# A helical minibinder against a TPR protein from Onchocercidae

The target was a protein containing a tetratricopeptide repeat (TPR) region, from the nematode family Onchocercidae. The sequence used may represent a single domain.

Target sequence: MEWRNELDLYESGLQVCPNNAKIHYNIAKIMADNGDINRATVNYINALRLNPTYENAMNNLANIYLKYDRNIEAEQLLRKAIKIRPSFAAAWMNLGLAQLAQKRYKVNI

Starting binder, 66 residues: MSAEERIREIVKDNAEEAIKNYKNALEFGKKKGFSDEEKEELKEILIDVFIKVVLVDVDEYLEENA

Modelled complex:
Amino acid sequence: MEWRNELDLYESGLQVCPNNAKIHYNIAKIMADNGDINRATVNYINALRLNPTYENAMNNLANIYLKYDRNIEAEQLLRKAIKIRPSFAAAWMNLGLAQLAQKRYKVNI
Amino acid sequence: MSAEERIREIVKDNAEEAIKNYKNALEFGKKKGFSDEEKEELKEILIDVFIKVVLVDVDEYLEENA
Repeated sequence: MEWRNELDLYESGLQVCPNNAKIHYNIAKIMADNGDINRATVNYINALRLNPTYENAMNNLANIYLKYDRNIEAEQLLRKAIKIRPSFAAAWMNLGLAQLAQKRYKVNI
Repeated sequence: MSAEERIREIVKDNAEEAIKNYKNALEFGKKKGFSDEEKEELKEILIDVFIKVVLVDVDEYLEENA
């Protein structure tokens, strides 16, 4: 339940600073780590709405999209993340995964 | 810190990141039921990513210290 106390802290911070993209990002990370993919997705999207160049949020949202076979959407986010930070190794690796997954999908369908 | 020491640090940090990314990619492939061929493609992707990112970081360092 330790993550619940951390979540409560971030939610309290959001009441004080409702337009803080990093708070949404941290909430999304906690939600994803604990299996609440819907709330994680919403919070990553809110982080990107508040900070459109938030490459860590792009990468983490793309990971969710990859998990659910939304490979084209994942690739779009990952290309943006790499443009912002060309040394973002995780985003490059995830881009490769998205492209590999698209390749097998096209061949099998 | 000397240029040599800084470049070694860049390579070391990128190697640690590459190992983490490889473990995550293997887990992803396992969940998706990747074939042996697809697992080999993961290794090729990892190698390409590692080299690309190392060179981006090294180039960035060299430009900042030119």

At the centre of the site lay a largely nonpolar helical surface formed by the target's Ala89, Ala90, Trp92, Met93, Gly96, Leu97 and Leu100. The loop bearing Pro86 and Ser87 bordered one end, while Leu66, Lys67, Asp69, Lys103 and Arg104 lined the other. The binder met this surface with two helices and their connecting loop.

All structures and effects described here were computed, and none rests on a binding measurement. Each variant was built from the best design so far, called the template, and compared with it. Mutations always refer to the binder.

## Helix 2 beside the target's Pro86 and Ser87

The first variant carried V53G, which removed a helix 2 side chain that rested on the target's Ser87 and Ala89. If this mutation was made, the prediction ran, binding was likely to be far poorer. Gly53 kept no lasting contact, and the binder's distant Lys32 lost its hydrogen bond to the backbone of target Leu66. In this setting, the valine's packing apparently went unreplaced.

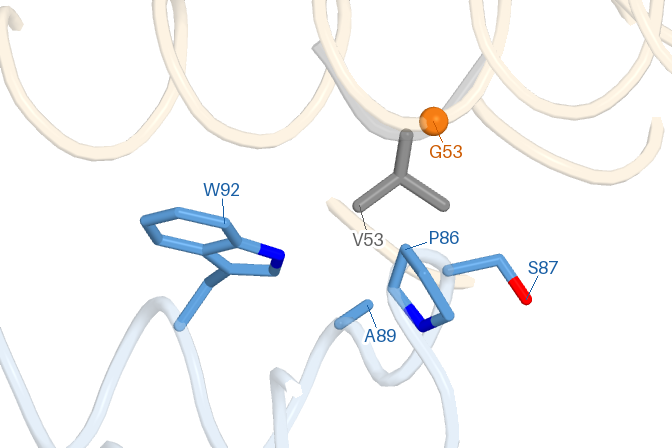
V53G beside the target's Pro86, Ser87, Ala89 and Trp92, with the old side chain gray, the new one orange and target residues blue. Each close-up shows one of several predicted models, with close polar atoms joined by dashes; the description keeps to bonds found in a majority of the models.

V53G was next combined with V56L and D57N. Val56 had packed against the target's Pro86 and Ser87, and Asp57 had grazed Ser87. Were the binder to take on all three, the expected result would be a large loss of binding. Gly53 again found no partner, Leu56 reached only Pro86, and Asn57 still merely brushed Ser87. Thinner coverage of the target loop was a plausible cause.

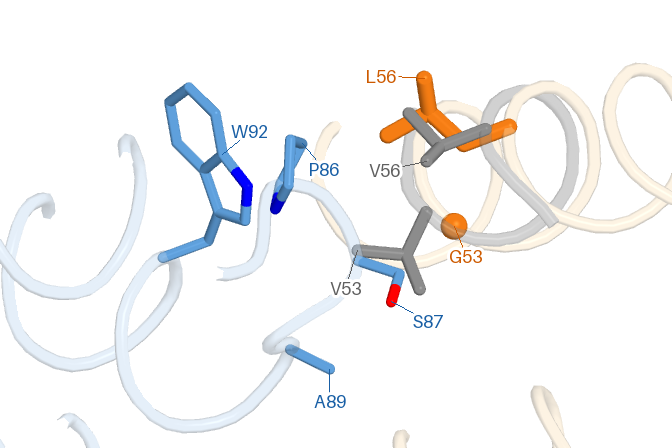
V56L and V53G near the target's Pro86, Ser87, Ala89 and Trp92.

## Helix 1 and the connecting loop

Another variant joined N21T, A25K and F34Y. On helix 1, Asn21 had touched the target's Ala90 and Met93, and Ala25 its Met93 and Leu97; in the loop, Phe34 had lain against Leu100 and Arg104. Our model estimated that the combination sharply diminished binding. It could not place the binder reliably, so no contact could be blamed.

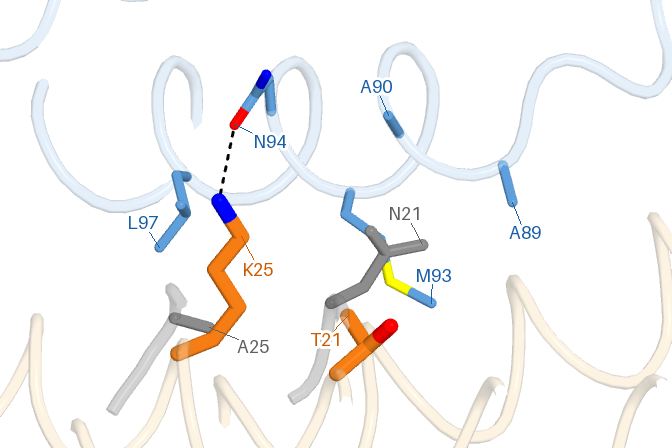
A25K and N21T with the target's Ala89, Ala90, Met93, Asn94 and Leu97.

The F34Y variant changed only the ring that met the target's Leu100 and Arg104. It was predicted to be the stronger binder and became the template. Tyr34 kept both partners, although the binder's Lys32 lost its backbone hydrogen bond to Arg104. The contacts did not explain the gain, but a ring with a polar hydroxyl may have suited this border between a leucine and a charged arginine.

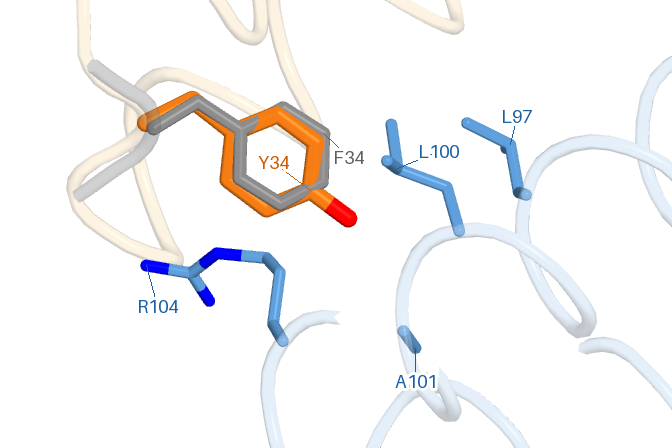
F34Y among the target's Leu97, Leu100, Ala101 and Arg104.

A25K alone lengthened an alanine that, in the new template, only skimmed the target's Met93 and Leu97. Compared with that template, it produced much looser predicted binding. Yet Lys25 packed on both residues and hydrogen-bonded to the target's Asn63 and Asn94, while the binder's Leu42 gained contact with Leu97. These additions gave no account of the loss. Fitting in a long, charged side chain perhaps cost more than its bonds repaid on this template.

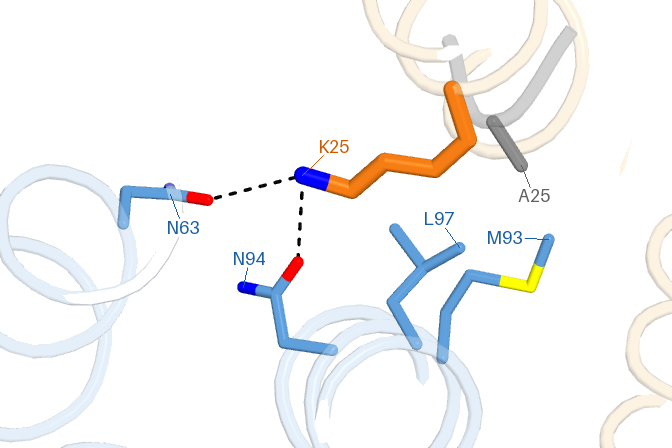
A25K with the target's Asn63, Met93, Asn94 and Leu97.

## The face around the target's Ala89 and Leu97

N21T was then paired with V53G, altering Asn21 over the target's Ala90 and Met93 and Val53 over Ser87 and Ala89. With both made, binding was predicted to be poorer. Thr21 added Ala89 to its partners and the binder's Val49 reached Met93, but Gly53 held nothing steadily. The extra packing probably fell short of replacing the valine, though the threonine's own effect was not isolated.

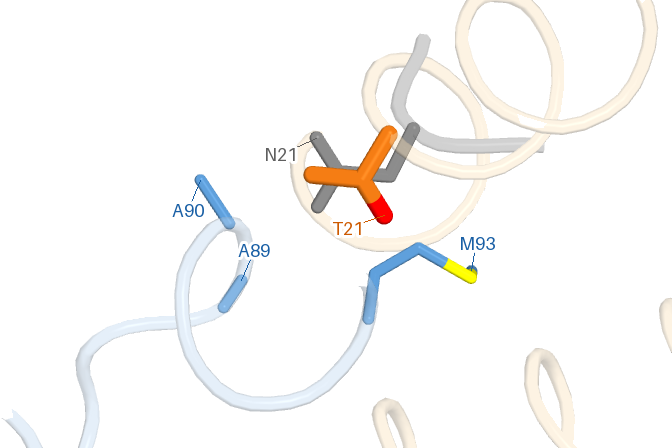
N21T against the target's Ala89, Ala90 and Met93.

N14Q and F28L both fell on helix 1, where Asn14 had no stable partner and Phe28 covered the target's Leu66 and Leu97. Were the binder to adopt the pair, the computed result would be an improvement in binding, and both entered the template. Gln14 just reached Ser87 and Ala89, and Leu28 lay against Lys67. Elsewhere the binder's Val53 gained the target's Trp92 and its Asp57 hydrogen-bonded to Ser87, while its Lys32 lost a bond to the Lys67 backbone. A longer amide and a less bulky hydrophobe may have let the helices settle better, but neither could be credited alone.

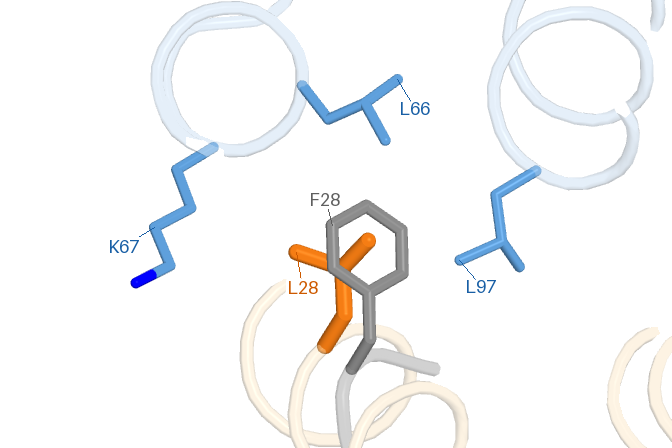
F28L beside the target's Leu66, Lys67 and Leu97.

V53G was tested on this template too, where Val53 touched the target's Ser87, Ala89 and Trp92. Our model estimated that it greatly diminished binding, and no dependable arrangement of the complex emerged. With the rest of the interface unaltered, the valine seemed to be a needed support.

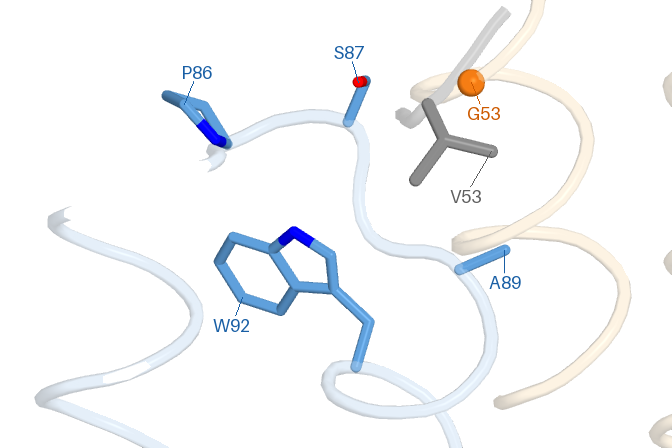
V53G with the target's Pro86, Ser87, Ala89 and Trp92.

The next variant combined A25K with V49G. Ala25 had rested on the target's Leu97, and Val49, one helical turn before Val53, on Ala89 and Trp92. It was predicted to be by far the weaker binder, and its position on the target was uncertain. Adding bulk to one helix while hollowing out part of the other may have left an uneven face.

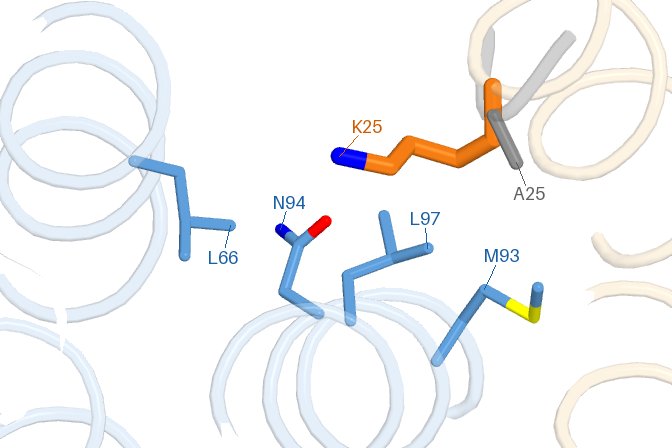
A25K near the target's Leu66, Met93, Asn94 and Leu97, with the variant laid onto the earlier design's pose.

A25K, V49G and V53G were then made together, replacing the alanine on the target's Leu97 and both valines along Ser87, Ala89 and Trp92. Compared with the template, this set produced tighter predicted binding, and all three were carried forward. Lys25 lay on Leu97 and hydrogen-bonded to the target's Asn63, while the glycines only brushed the surface around Ala89 and Trp92. The binder's Gln14 now packed on Ala89 and bonded to its backbone, and Glu17 met Ala90. Its Asn21 stopped packing on Ala90 and Met93, and its Ile45 left Met93.

This variant differed from the previous one only by V53G, which had been unfavorable alone. Removing both valines plausibly allowed a close, flat approach, and a reseating that accommodated the lysine, which removing just one did not.

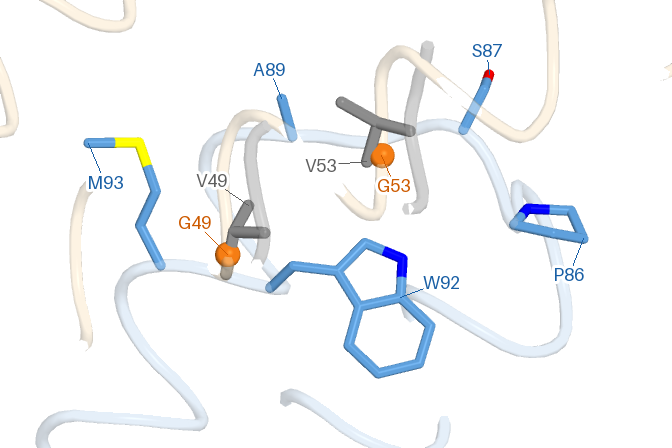
V53G and V49G over the target's Pro86, Ser87, Ala89, Trp92 and Met93.

## The edges of the interface

K52F and D57N altered helix 2, where Lys52 lay along the target's Trp92 and Asp57 lightly touched Ser87. If these were made, binding was likely to be much poorer, according to the model. Phe52 still met Trp92, and Asn57 packed on Ser87 and hydrogen-bonded to its backbone. The binder's Asn21 regained Met93, whereas its Tyr34 lost contact with Leu97. The contacts offered no clear reason, although both mutations removed a charge that may have suited an exposed edge.

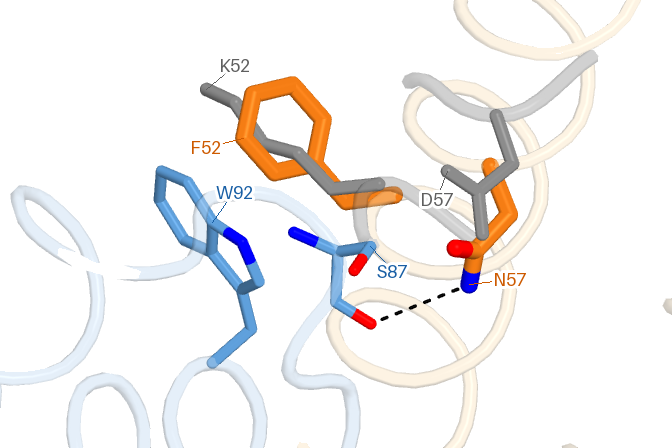
D57N and K52F beside the target's Ser87 and Trp92.

Y22K came with E41M. Tyr22 had scarcely reached the target's Met93, while Glu41 packed on Leu100 and formed a salt bridge with Lys103. Were the binder to take on both, a steep loss of binding would be expected. The complex could not be modelled with confidence. Methionine could not keep the salt bridge, and losing the tyrosine may also have disturbed the binder's own packing.

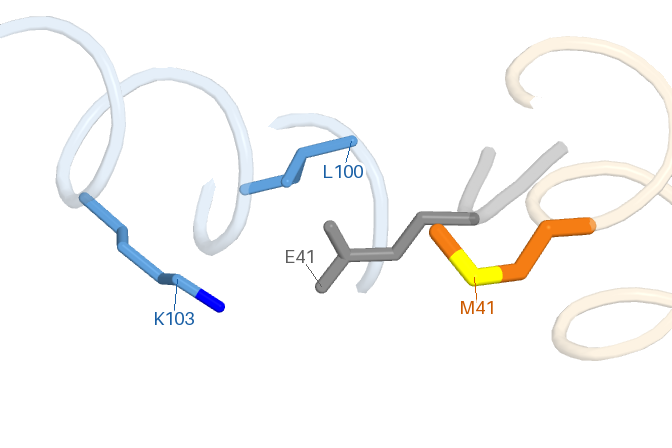
E41M with the target's Leu100 and Lys103, the variant laid onto the earlier design's pose.

E17I, G33W and L42V were spread across the interface. Glu17 had touched the target's Ala90, the backbone of Gly33 had hydrogen-bonded to Arg104, and Leu42 had covered Leu97 and Leu100. Our model estimated that the trio severely diminished binding, and it found no trustworthy placement. Tryptophan might have strained a turn suited to glycine, and valine might have been too short for the leucine patch, but the effects were inseparable.

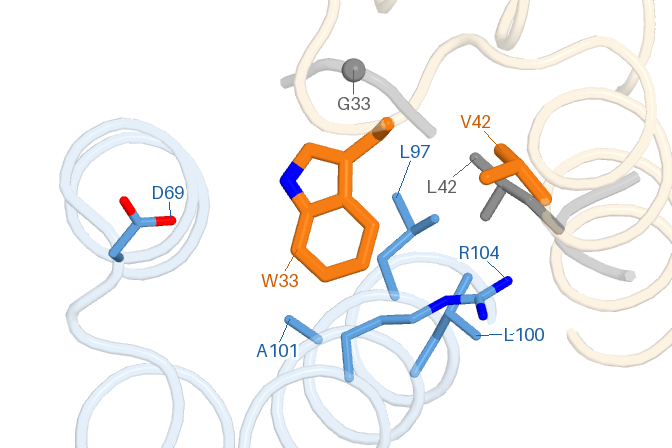
L42V and G33W near the target's Asp69, Leu97, Leu100 and Arg104.

The variant with E38Q, E41Y and L46I replaced the glutamates paired with the target's Arg104 and Lys103, along with the leucine on Met93. It was predicted to be a far weaker binder than the template. It adopted a different pose, in which Gln38 and Tyr41 had no regular partners and Ile46 only grazed Trp92. The salt bridges may have helped fix the binder's orientation.

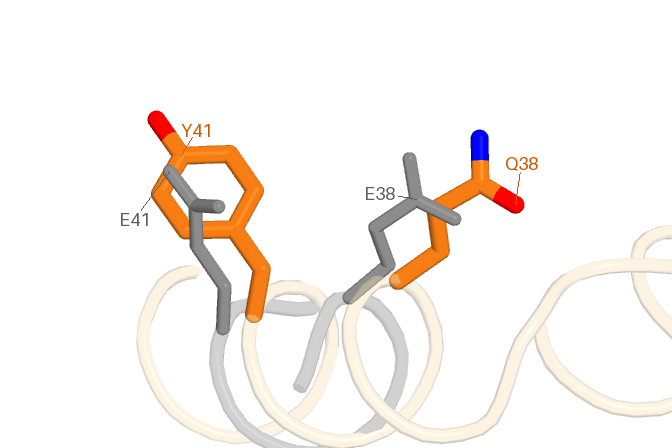
E38Q and E41Y, with the old binder laid onto the new pose and no target residue close enough to be drawn.

## The centre of the site and its polar border

Q14N, L46A and G53A were made together. Gln14 had packed on the target's Ala89 and bonded to the backbone of Ser87 and Ala89, Leu46 had rested on Met93, and Gly53 had skimmed Pro86, Ser87, Ala89 and Trp92. Against the template, the set produced much looser predicted binding, with no reliable structure for the complex. A shorter amide, less cover for Met93 and a methyl group in a close approach could each have contributed.

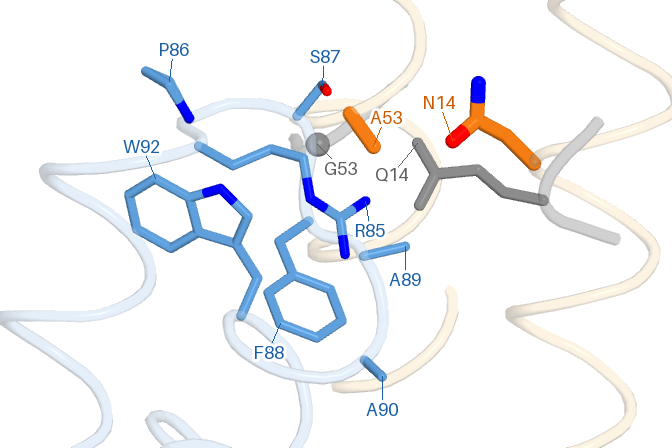
Q14N and G53A with the target's stretch from Arg85 to Ala90, and Trp92.

N21R, E41L and K52Y replaced residues that respectively hydrogen-bonded to the target's Asn94, engaged Leu100 and Lys103, and lay on Trp92. If all were made, the predicted binding was far poorer. The binder shifted, none of the new side chains held a contact, and its Gln14 let go of Ser87 and Ala89. Arginine may have been too long for the asparagine's place, and leucine could not pair with Lys103.

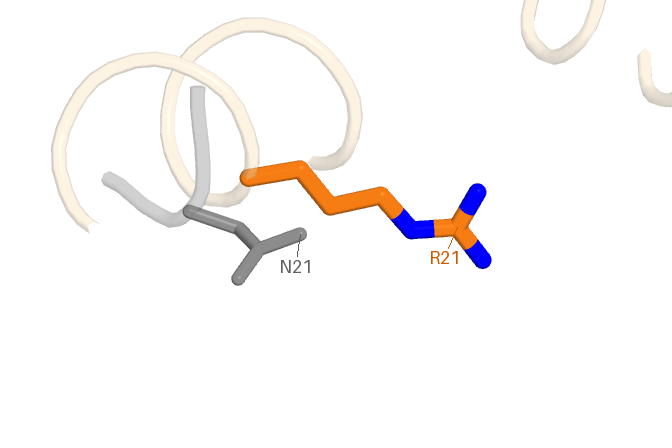
N21R, with the old binder laid onto the new pose and no target residue near enough to be drawn.

L46V, G49A and V56I all lay on helix 2. Leu46 had packed on the target's Met93, Gly49 had brushed Ala89, Trp92 and Met93, and Val56 had touched Pro86 and Ser87. Were the binder to accept these changes, the modelled result would be a large loss of binding. Val46 kept Met93, Ala49 pressed on Trp92 and Met93, and Ile56 kept only Ser87. The binder's Asn21 and Lys25 gained Met93, and Lys25 bonded to Asn94, but Gln14 lost Ala89 and Glu17 lost Ala90. The added methyl at position 49 may have partly undone the close seating, although it was not tested alone.

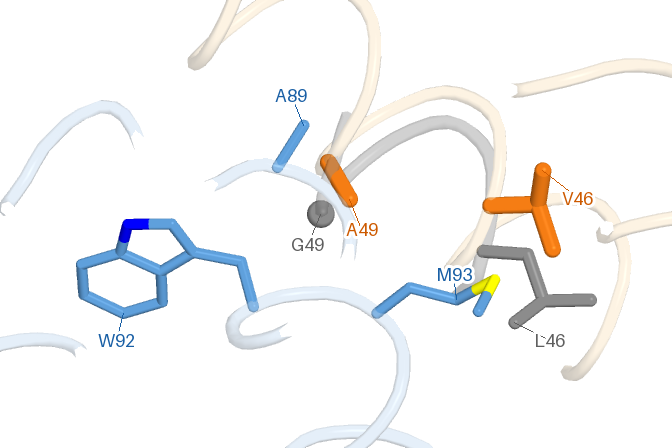
G49A and L46V against the target's Ala89, Trp92 and Met93.

## What the target asked of a binder

The best design carried N14Q, A25K, F28L, F34Y, V49G and V53G. It was predicted to bind far better than the starting binder, and its interface was modelled with confidence.

Final sequence: MSAEERIREIVKDQAEEAIKNYKNKLELGKKKGYSDEEKEELKEILIDGFIKGVLVDVDEYLEENA

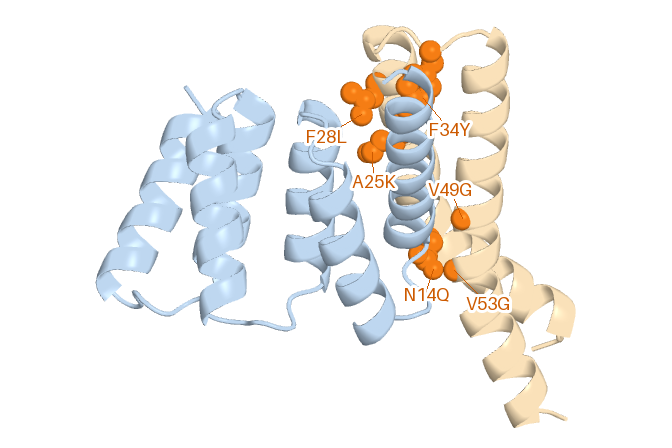
The whole final complex, with the target pale blue, the binder pale orange and side chains that differ from the start as orange spheres.

The predictions favored nonpolar cover for the centre of the site. The binder's Ala18, Leu46 and Phe50 met the target's Met93, while Leu42, Ile45 and Tyr34 shared the patch around Leu97 and Leu100. The Tyr34 ring, favored over phenylalanine, also lay against Arg104. Toward the ends, binder Leu28 packed on target Leu66 and Lys67, Lys52 on Trp92, and Val56 on Pro86 and Ser87.

Around this centre, the predictions favored polar side chains with matching reach and charge. The binder's Gln14 bonded to the backbone of target Ser87 and Ala89, its Asn21 to Asn94, and its Lys25 to Asn63. Salt bridges joined binder Lys32, Glu38 and Glu41 to target Asp69, Arg104 and Lys103, respectively.

Opposite the target's Ala89 and Trp92, the predictions favored glycines at binder positions 49 and 53, but only as a pair accompanied by Lys25. They argued against adopting that set piecemeal. They also disfavored variants that refilled the glycine positions, neutralized the glutamates, shortened the central leucines or put a ring at position 52, though each of those changes was seen only alongside other mutations.